# Tuning a nanobody against a cold shock domain

The target was a cold shock domain-containing protein from a Chloroflexota bacterium.

Target sequence: MAQGTISKLTDRGFGFIKQEDGTELFFHRSQVDGDAFDSLTQGQSVTYEKGMGQRSGKEEAQKVSPS

Starting nanobody, numbered sequentially: QVQLVESGGGLVQAGDSLRLSCAASGRTSSNYDNAWFRQAPGKEREFVAAIDFYDGSTYYADSVRGRFTISKDNAKNTVNLRMNSLKSEDTAIYYCAAGRGGSLSSLRRPGYYDYWGQGTQVTVSS

Structure prediction before any mutation:
């Protein structure tokens, strides 16, 4: 489990998490626990796991949850 | 950091085709929306085309729809603009741009994009 903050949320069904090293990691709304994407806010602290996105083939955030 | 370098511009005749390429490099080049803008002398920079990084959807200015095609080659980190049936009105400096985290309506706005190339001149003579 990693910790980060929501840096960007879009009306396109995805967002970005600012990681502890200062980089941003993409996440799709389907990776937010409990269908809770719409309840997230910019600047909110979250926990997440790094994983390979099946669609993108790139590292993405998974199991995103408020911390 | 993302760096963008356009190529493929030149002088062509009306009715010709031309293919612009934008080479992207840097730490993270794959999670960006990409766009082409153009600027003719004395005019503001105008939207030409964009490609959504997540689902690959494409968007075009009305003036180029049906003539221009934007595409992205993620393996080569390039964004391409194929321009068919060129007109004198297409004469401009063409700029490649990259941005992320915006709305769909942001894709058409130059202020959305954080990274820009230096531009490549396209001149269409009659």
């Amino acid at each position: 489990m990693a910790q980060g903050t929501i840096s960007k949320l879009t009306d396109r069904g995805f967002g970005f998490i600012k990681q502890e090293d200062g980089t941003e990691l993409f996440f799709h709304r389907s990776q937010v626990d409990g269908d809770a994407f719409d309840s997230l806010t910019q600047g909110q602290s979250v926990t997440y796991e790094k994983g390979m996105g099946q669609r993108s083939g790139k590292e993405e955030a998974q199991k995103v949850s408020p911390s | 950091q993302v760096q963008l370098v356009e190529s493929g511009g030149g002088l062509v005749q009306a009715g010709d085709s031309l293919r612009l390429s934008c080479a992207a490099s840097g730490r993270t080049s794959s999670n960006y929306d990409n766009a082409w803008f153009r600027q003719a002398p004395g005019k503001e920079r105008e939207f030409v085309a964009a490609i959504d990084f997540y689902d690959g959807s494409t968007y075009y200015a009305d003036s180029v729809r049906g003539r221009f095609t934007i595409s992205k080659d993620n393996a080569k980190n390039t964004v391409n603009l194929r321009m068919n049936s060129l007109k004198s009105e297409d004469t401009a400096i063409y700029y490649c741009a990259a941005g992320r985290g915006g709305s769909l309506s942001s894709l058409r706005r130059p202020g959305y994009y954080d990274y820009w190339g230096q531009g490549t001149q396209v001149t269409v003579s009659s």

However plausible they look, the structures and binding effects here were computed, not measured.

## The aromatic patch

The first mutant changed the binder's F to W at position 53, Y to E at position 54 and R to Y at position 100. In CDR2, F53 and Y54 had rested against target F14 and F26, with Y54 also hydrogen-bonding to target H28 and R55. In CDR3, R100 had lain on target F16, salt-bridged to E24 but near the like-charged K8.

In the model, the trio appeared to leave the binder worse at binding. No reliable pose emerged, so the cause was unclear, though glutamate is a poor substitute for a ring among aromatics.

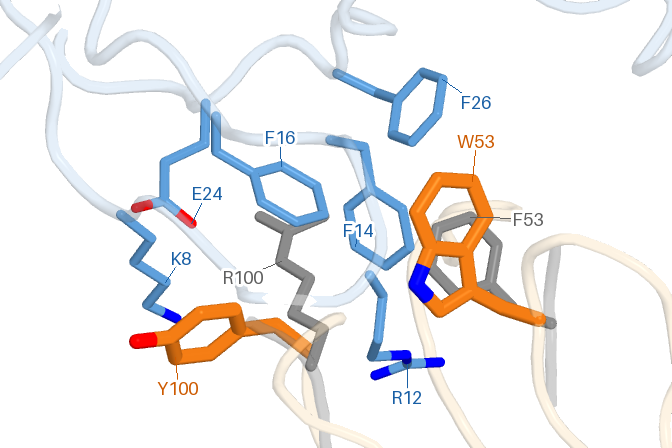
Binder R100Y and F53W overlaid on the earlier pose, with old side chains gray, new ones orange and target residues, including F14, F16 and F26, blue. Here and below, any dashes link polar atoms that lie close in one sampled model; some don't hold up in repeat predictions, and the text doesn't count them.

Next came N to Y at position 31, in CDR1, and F to L at position 53. N31 had touched target F16, and F53 target F14 and F26. With both in the sequence, predicted affinity was far higher, and this became the template, the design on which further mutants were built.

The binder shifted: T28 and Y31 made backbone hydrogen bonds to target K58, and Y32 settled against target F26 and K58. Binder Y54 lost its hydrogen bonds and its contact with target F14, while L53 had no steady partner. The new CDR1 contacts probably outweighed those losses, but neither mutation could be credited alone.

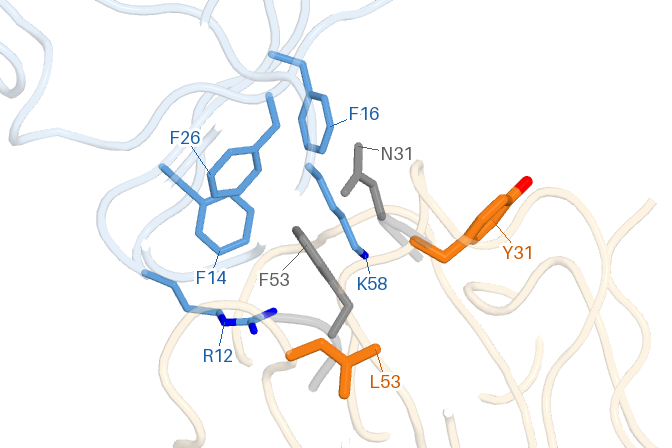
Binder F53L and N31Y beside target F14, F16, F26 and K58.

## CDR3 and target residues 8 to 16

Binder G102 made a backbone hydrogen bond to target R12. Changing G to F at position 102 seemed to hurt predicted binding badly. The mutant could not be placed with confidence; perhaps the loop had no room for a ring.

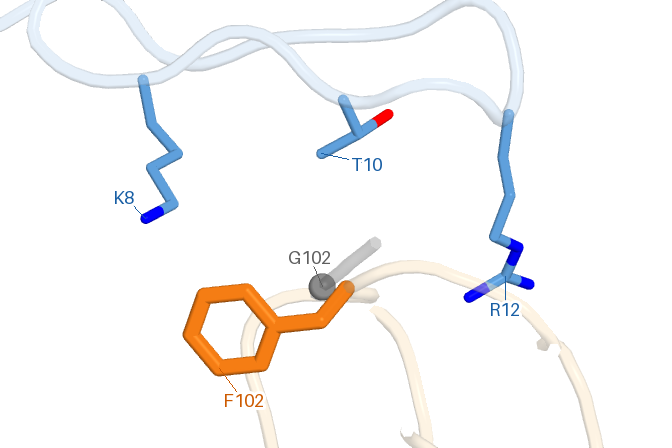
Binder G102F with target K8, T10 and R12.

Next door, S to P at position 103 replaced a serine that only grazed target residues 9 to 12. Set against the template, this mutant was a weaker predicted binder. Proline brushed nearly the same residues, so contacts explained little, though its rigid backbone may have strained the loop.

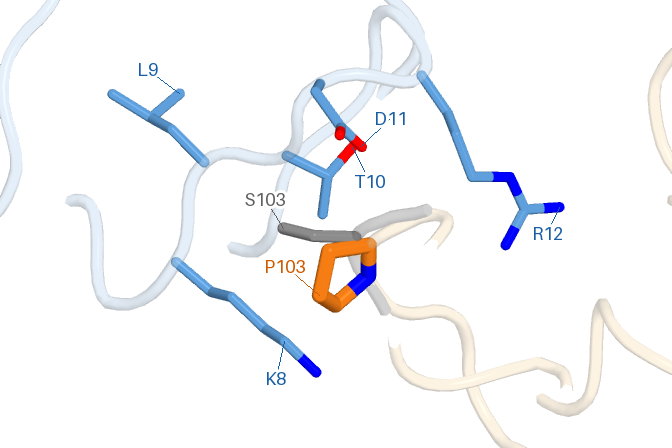
Binder S103P alongside target residues K8 to R12.

R to P at position 100 removed the arginine lying on target F16 and paired with E24. In the model, this left the binder no better or worse at binding, and the template stayed. Proline only skimmed target K8 and F16, suggesting that the salt bridge had been worth little overall.

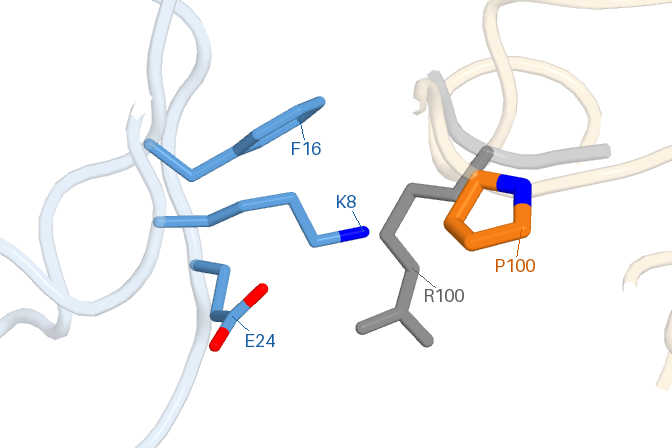
Binder R100P with target K8, F16 and E24.

## Around target K58 and R12

T to I at position 28 altered a binder residue with a backbone hydrogen bond to target K58. With isoleucine in place, computed affinity was far lower. The pose moved, and binder residues 28, 31 and 32 lost their hold on target K58, while L53 and Y54 gained contacts with target F14. Even a backbone bond, it seemed, could depend on the side chain that positioned the loop.

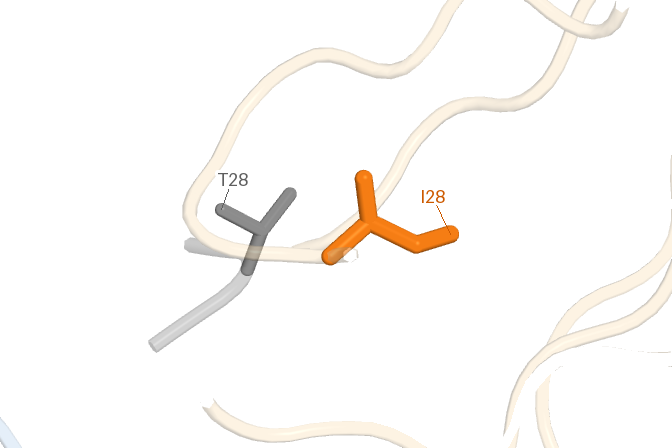
T28I, with the old binder overlaid on the new pose.

D to G at position 33 removed one of the binder's salt bridges to target R12. This seemed to hurt modelled binding severely. No dependable pose remained, but the lost charge pairing was a likely cause, possibly along with glycine's flexibility.

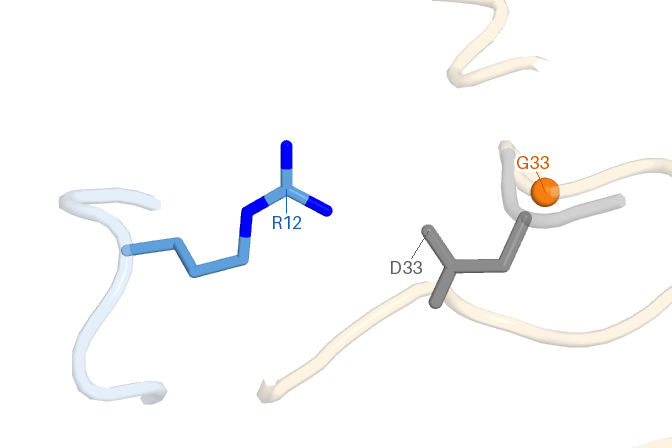
Binder D33G and target R12.

G to R at position 102 revisited the glycine whose backbone bonded to target R12. Compared with the template, this was a far weaker predicted binder, with no trustworthy pose. Repulsion from R12 could not explain the earlier phenylalanine result, whereas crowding, or a need for glycine's backbone angles, would fit both.

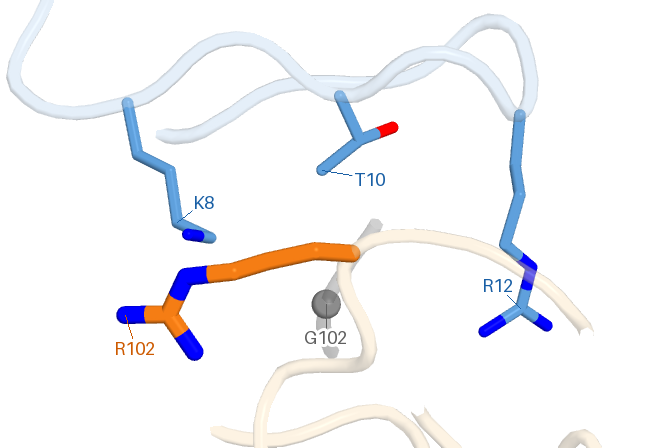
Binder G102R near target K8, T10 and R12.

A conservative mutant combined D to E at position 52, R to K at position 100 and L to I at position 104. D52 had paired with target R12, R100 had met target F16 and E24, and L104 had touched target D11 and R12. Modelled binding appeared about the same, and the mutations were not kept.

Both salt bridges survived, although I104 lost target D11. In a shifted pose, binder Y31 traded its bond to target K58 for contacts with F26 and S56. Gains and losses may have cancelled.

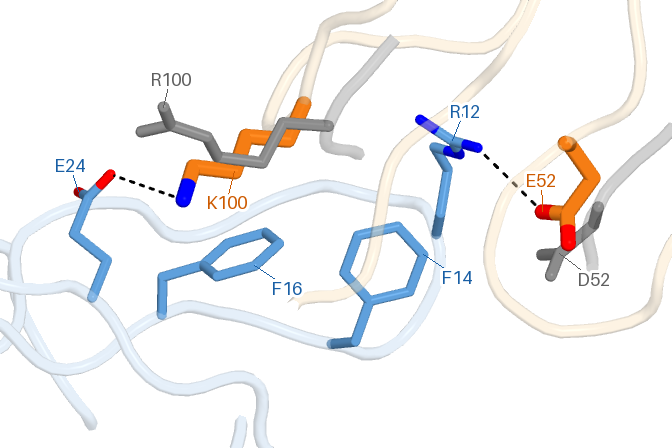
Binder R100K and D52E with target R12, F14, F16 and E24.

## The CDR2 edge and the strand at target E59

G to E at position 56 changed a binder residue with no consistent target contact. Once it was in, predicted affinity was higher, and the mutant became the template.

E56 found no steady partner either, but the pose shifted. Binder S29 made a backbone-to-backbone hydrogen bond with target E59, and Y31 replaced Y32 against target F26, as both tyrosines gave up interactions with target K58. The benefit was presumably indirect, perhaps through the shape of CDR2.

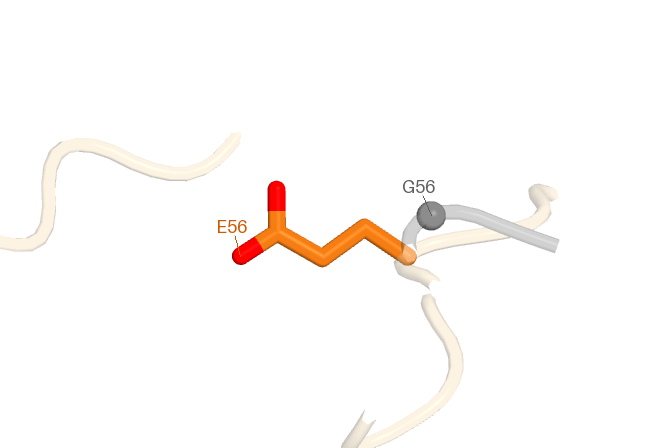
Binder G56E, with no target residue near enough to draw.

S to Y at position 29 arrived with D to M at position 33, replacing the binder's partners for target E59 and R12, respectively. The pair seemed very damaging to predicted binding, and the pose became uncertain. Losing the D33 charge fitted the earlier glycine result, though a bulky tyrosine may also have contributed.

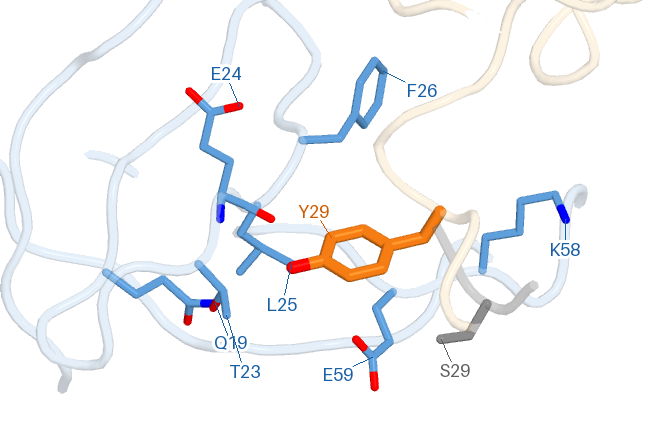
Binder S29Y overlaid on the earlier pose, near target F26, K58 and E59.

The next mutant carried S to H at position 30, S to R at position 57 and R to K at position 100. S30 had grazed target K58, S57 had no regular partner, and R100 still met target F16 and E24. It was a stronger predicted binder than the template and took its place.

The new side chains made little contact, and K100 lacked the salt bridge. Hydrogen bonds appeared elsewhere, however, from binder S29, G101 and L104 to target E59, K8 and D11, respectively. The loops may have seated better, though no single mutation could claim that.

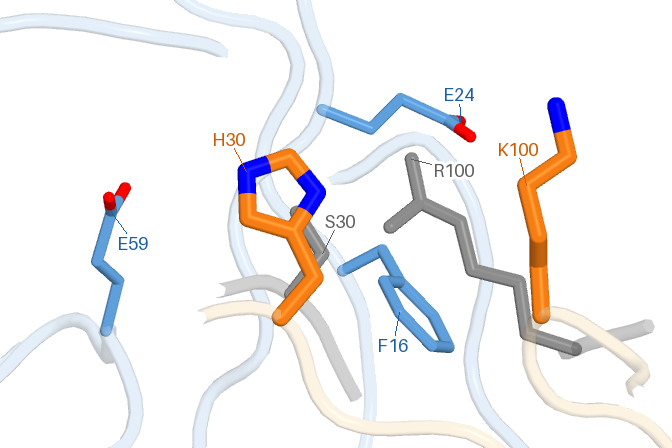
Binder R100K and S30H with target F16, E24 and E59.

Y to L at position 31 was then paired with K to R at position 100. Y31 had nestled against target F26, S56 and K58, hydrogen-bonding to S56 and E60, while K100 just reached target F16. In the model, the pair appeared to worsen binding.

L31 made only a backbone bond to target K58, R100 regained no salt bridge, and binder S29 lost its bonds to target E59. Leucine's lack of a ring and hydroxyl was the likelier cause, although it was not tested alone.

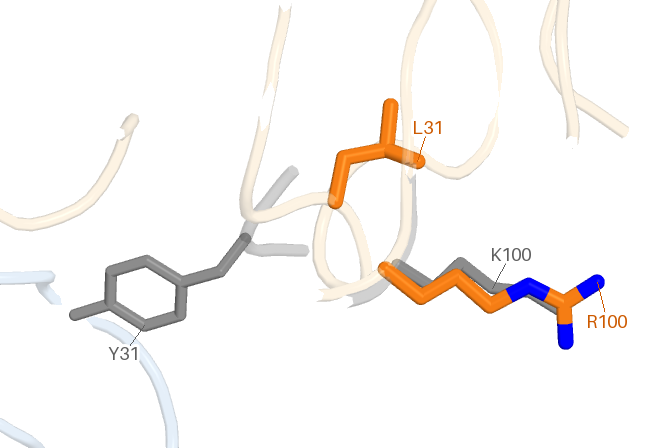
Y31L and K100R, with the old binder overlaid on the new pose.

## The loop at target D11

S to N at position 103 replaced a serine in faint contact with target D11 and R12. With asparagine there, expected affinity was higher, and the mutation joined the template. N103 leaned on target D11 and hydrogen-bonded to its backbone. The longer polar side chain probably spanned a gap that neither serine nor proline could.

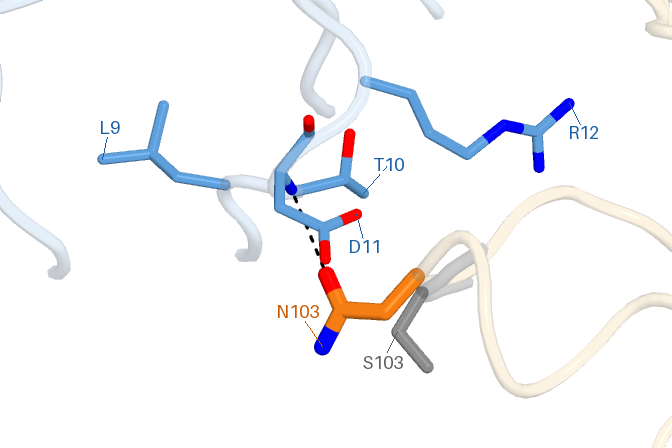
Binder S103N beside target L9, T10, D11 and R12.

## Around target F26

Another mutant made Y to F at position 31, L to R at position 53 and G to E at position 101. Y31 had bonded to target S56 and E60, L53 by now sat on target F14 and F26, and G101 had a backbone bond to target K8.

The combination seemed to hurt computed binding greatly, leaving no credible pose. The missing hydroxyl, a charge on the aromatic patch or a crowded CDR3 could each have been responsible.

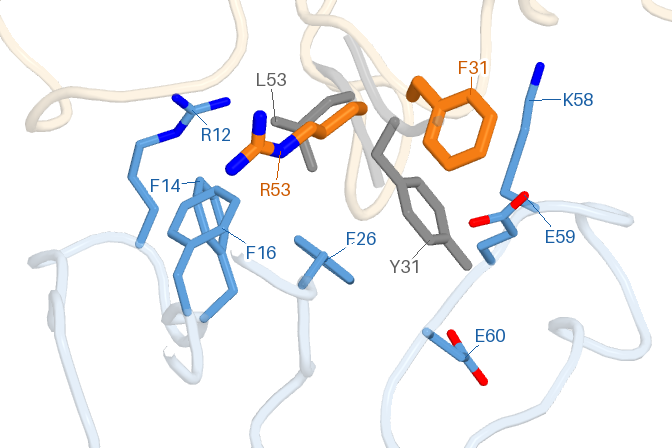
Binder Y31F and L53R overlaid on the earlier pose, with target F14, F26, K58 and E60.

Y to R at position 31 and Y to D at position 54 replaced two binder rings touching target F26. Y54 had also contacted target H28 and R55. Against the template, this was a far weaker predicted binder. Its placement was unresolved, but charged groups plausibly made poor replacements for aromatic packing.

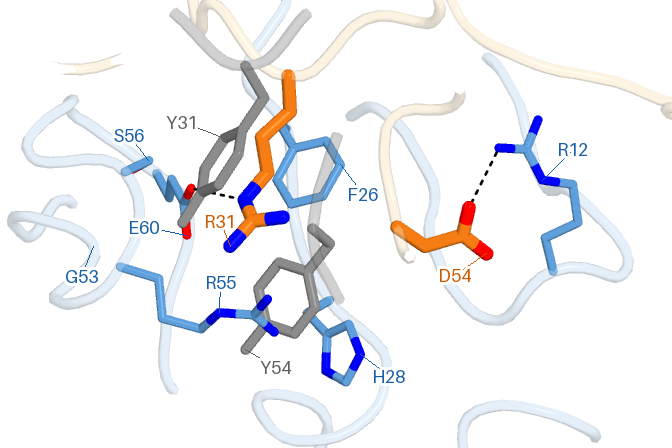
Binder Y31R and Y54D with target F26, H28, R55, S56 and E60.

## The whole interface

The best design carried N31Y, F53L, G56E, S30H, S57R, R100K and S103N, and was predicted to bind far better than the start, in a confidently modelled pose.

Its sequence: QVQLVESGGGLVQAGDSLRLSCAASGRTSHYYDNAWFRQAPGKEREFVAAIDLYDERTYYADSVRGRFTISKDNAKNTVNLRMNSLKSEDTAIYYCAAGKGGNLSSLRRPGYYDYWGQGTQVTVSS

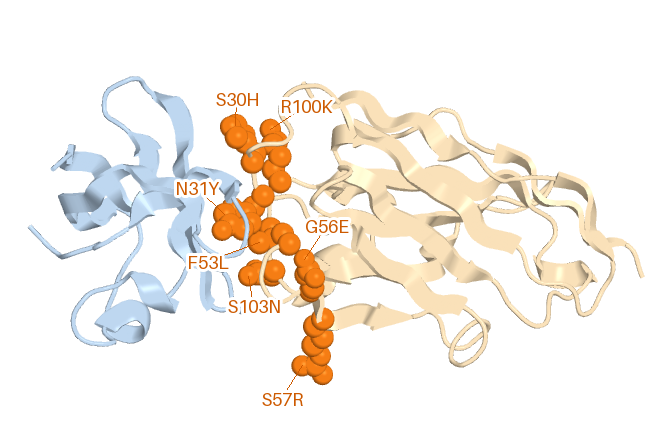
The final complex, with the target pale blue, the binder pale orange and side chains that differ from the start as orange spheres.

The predictions favored a binder that surrounded target R12, with acids at positions 33 and 52, glycine at 102 and aliphatic side chains at 104 and 107. Nearby, asparagine at 103 reached the backbone of target D11, and glycine at 101 bonded to target K8.

They also favored covering target F14 and F26 with uncharged side chains: leucine at 53 and tyrosines at 31 and 54, with Y31 also bonding to target S56 and E60. Small polar residues at binder positions 28 and 29 supported backbone bonds to target K58 and E59, while position 100 did not need its salt bridge.

The changes to avoid, by these predictions, were bulk at 102, proline at 103, isoleucine at 28 and loss of the acid at 33. Replacing Y31 or putting charges at 53 or 54 also looked unfavorable, although that evidence came only from combined mutations.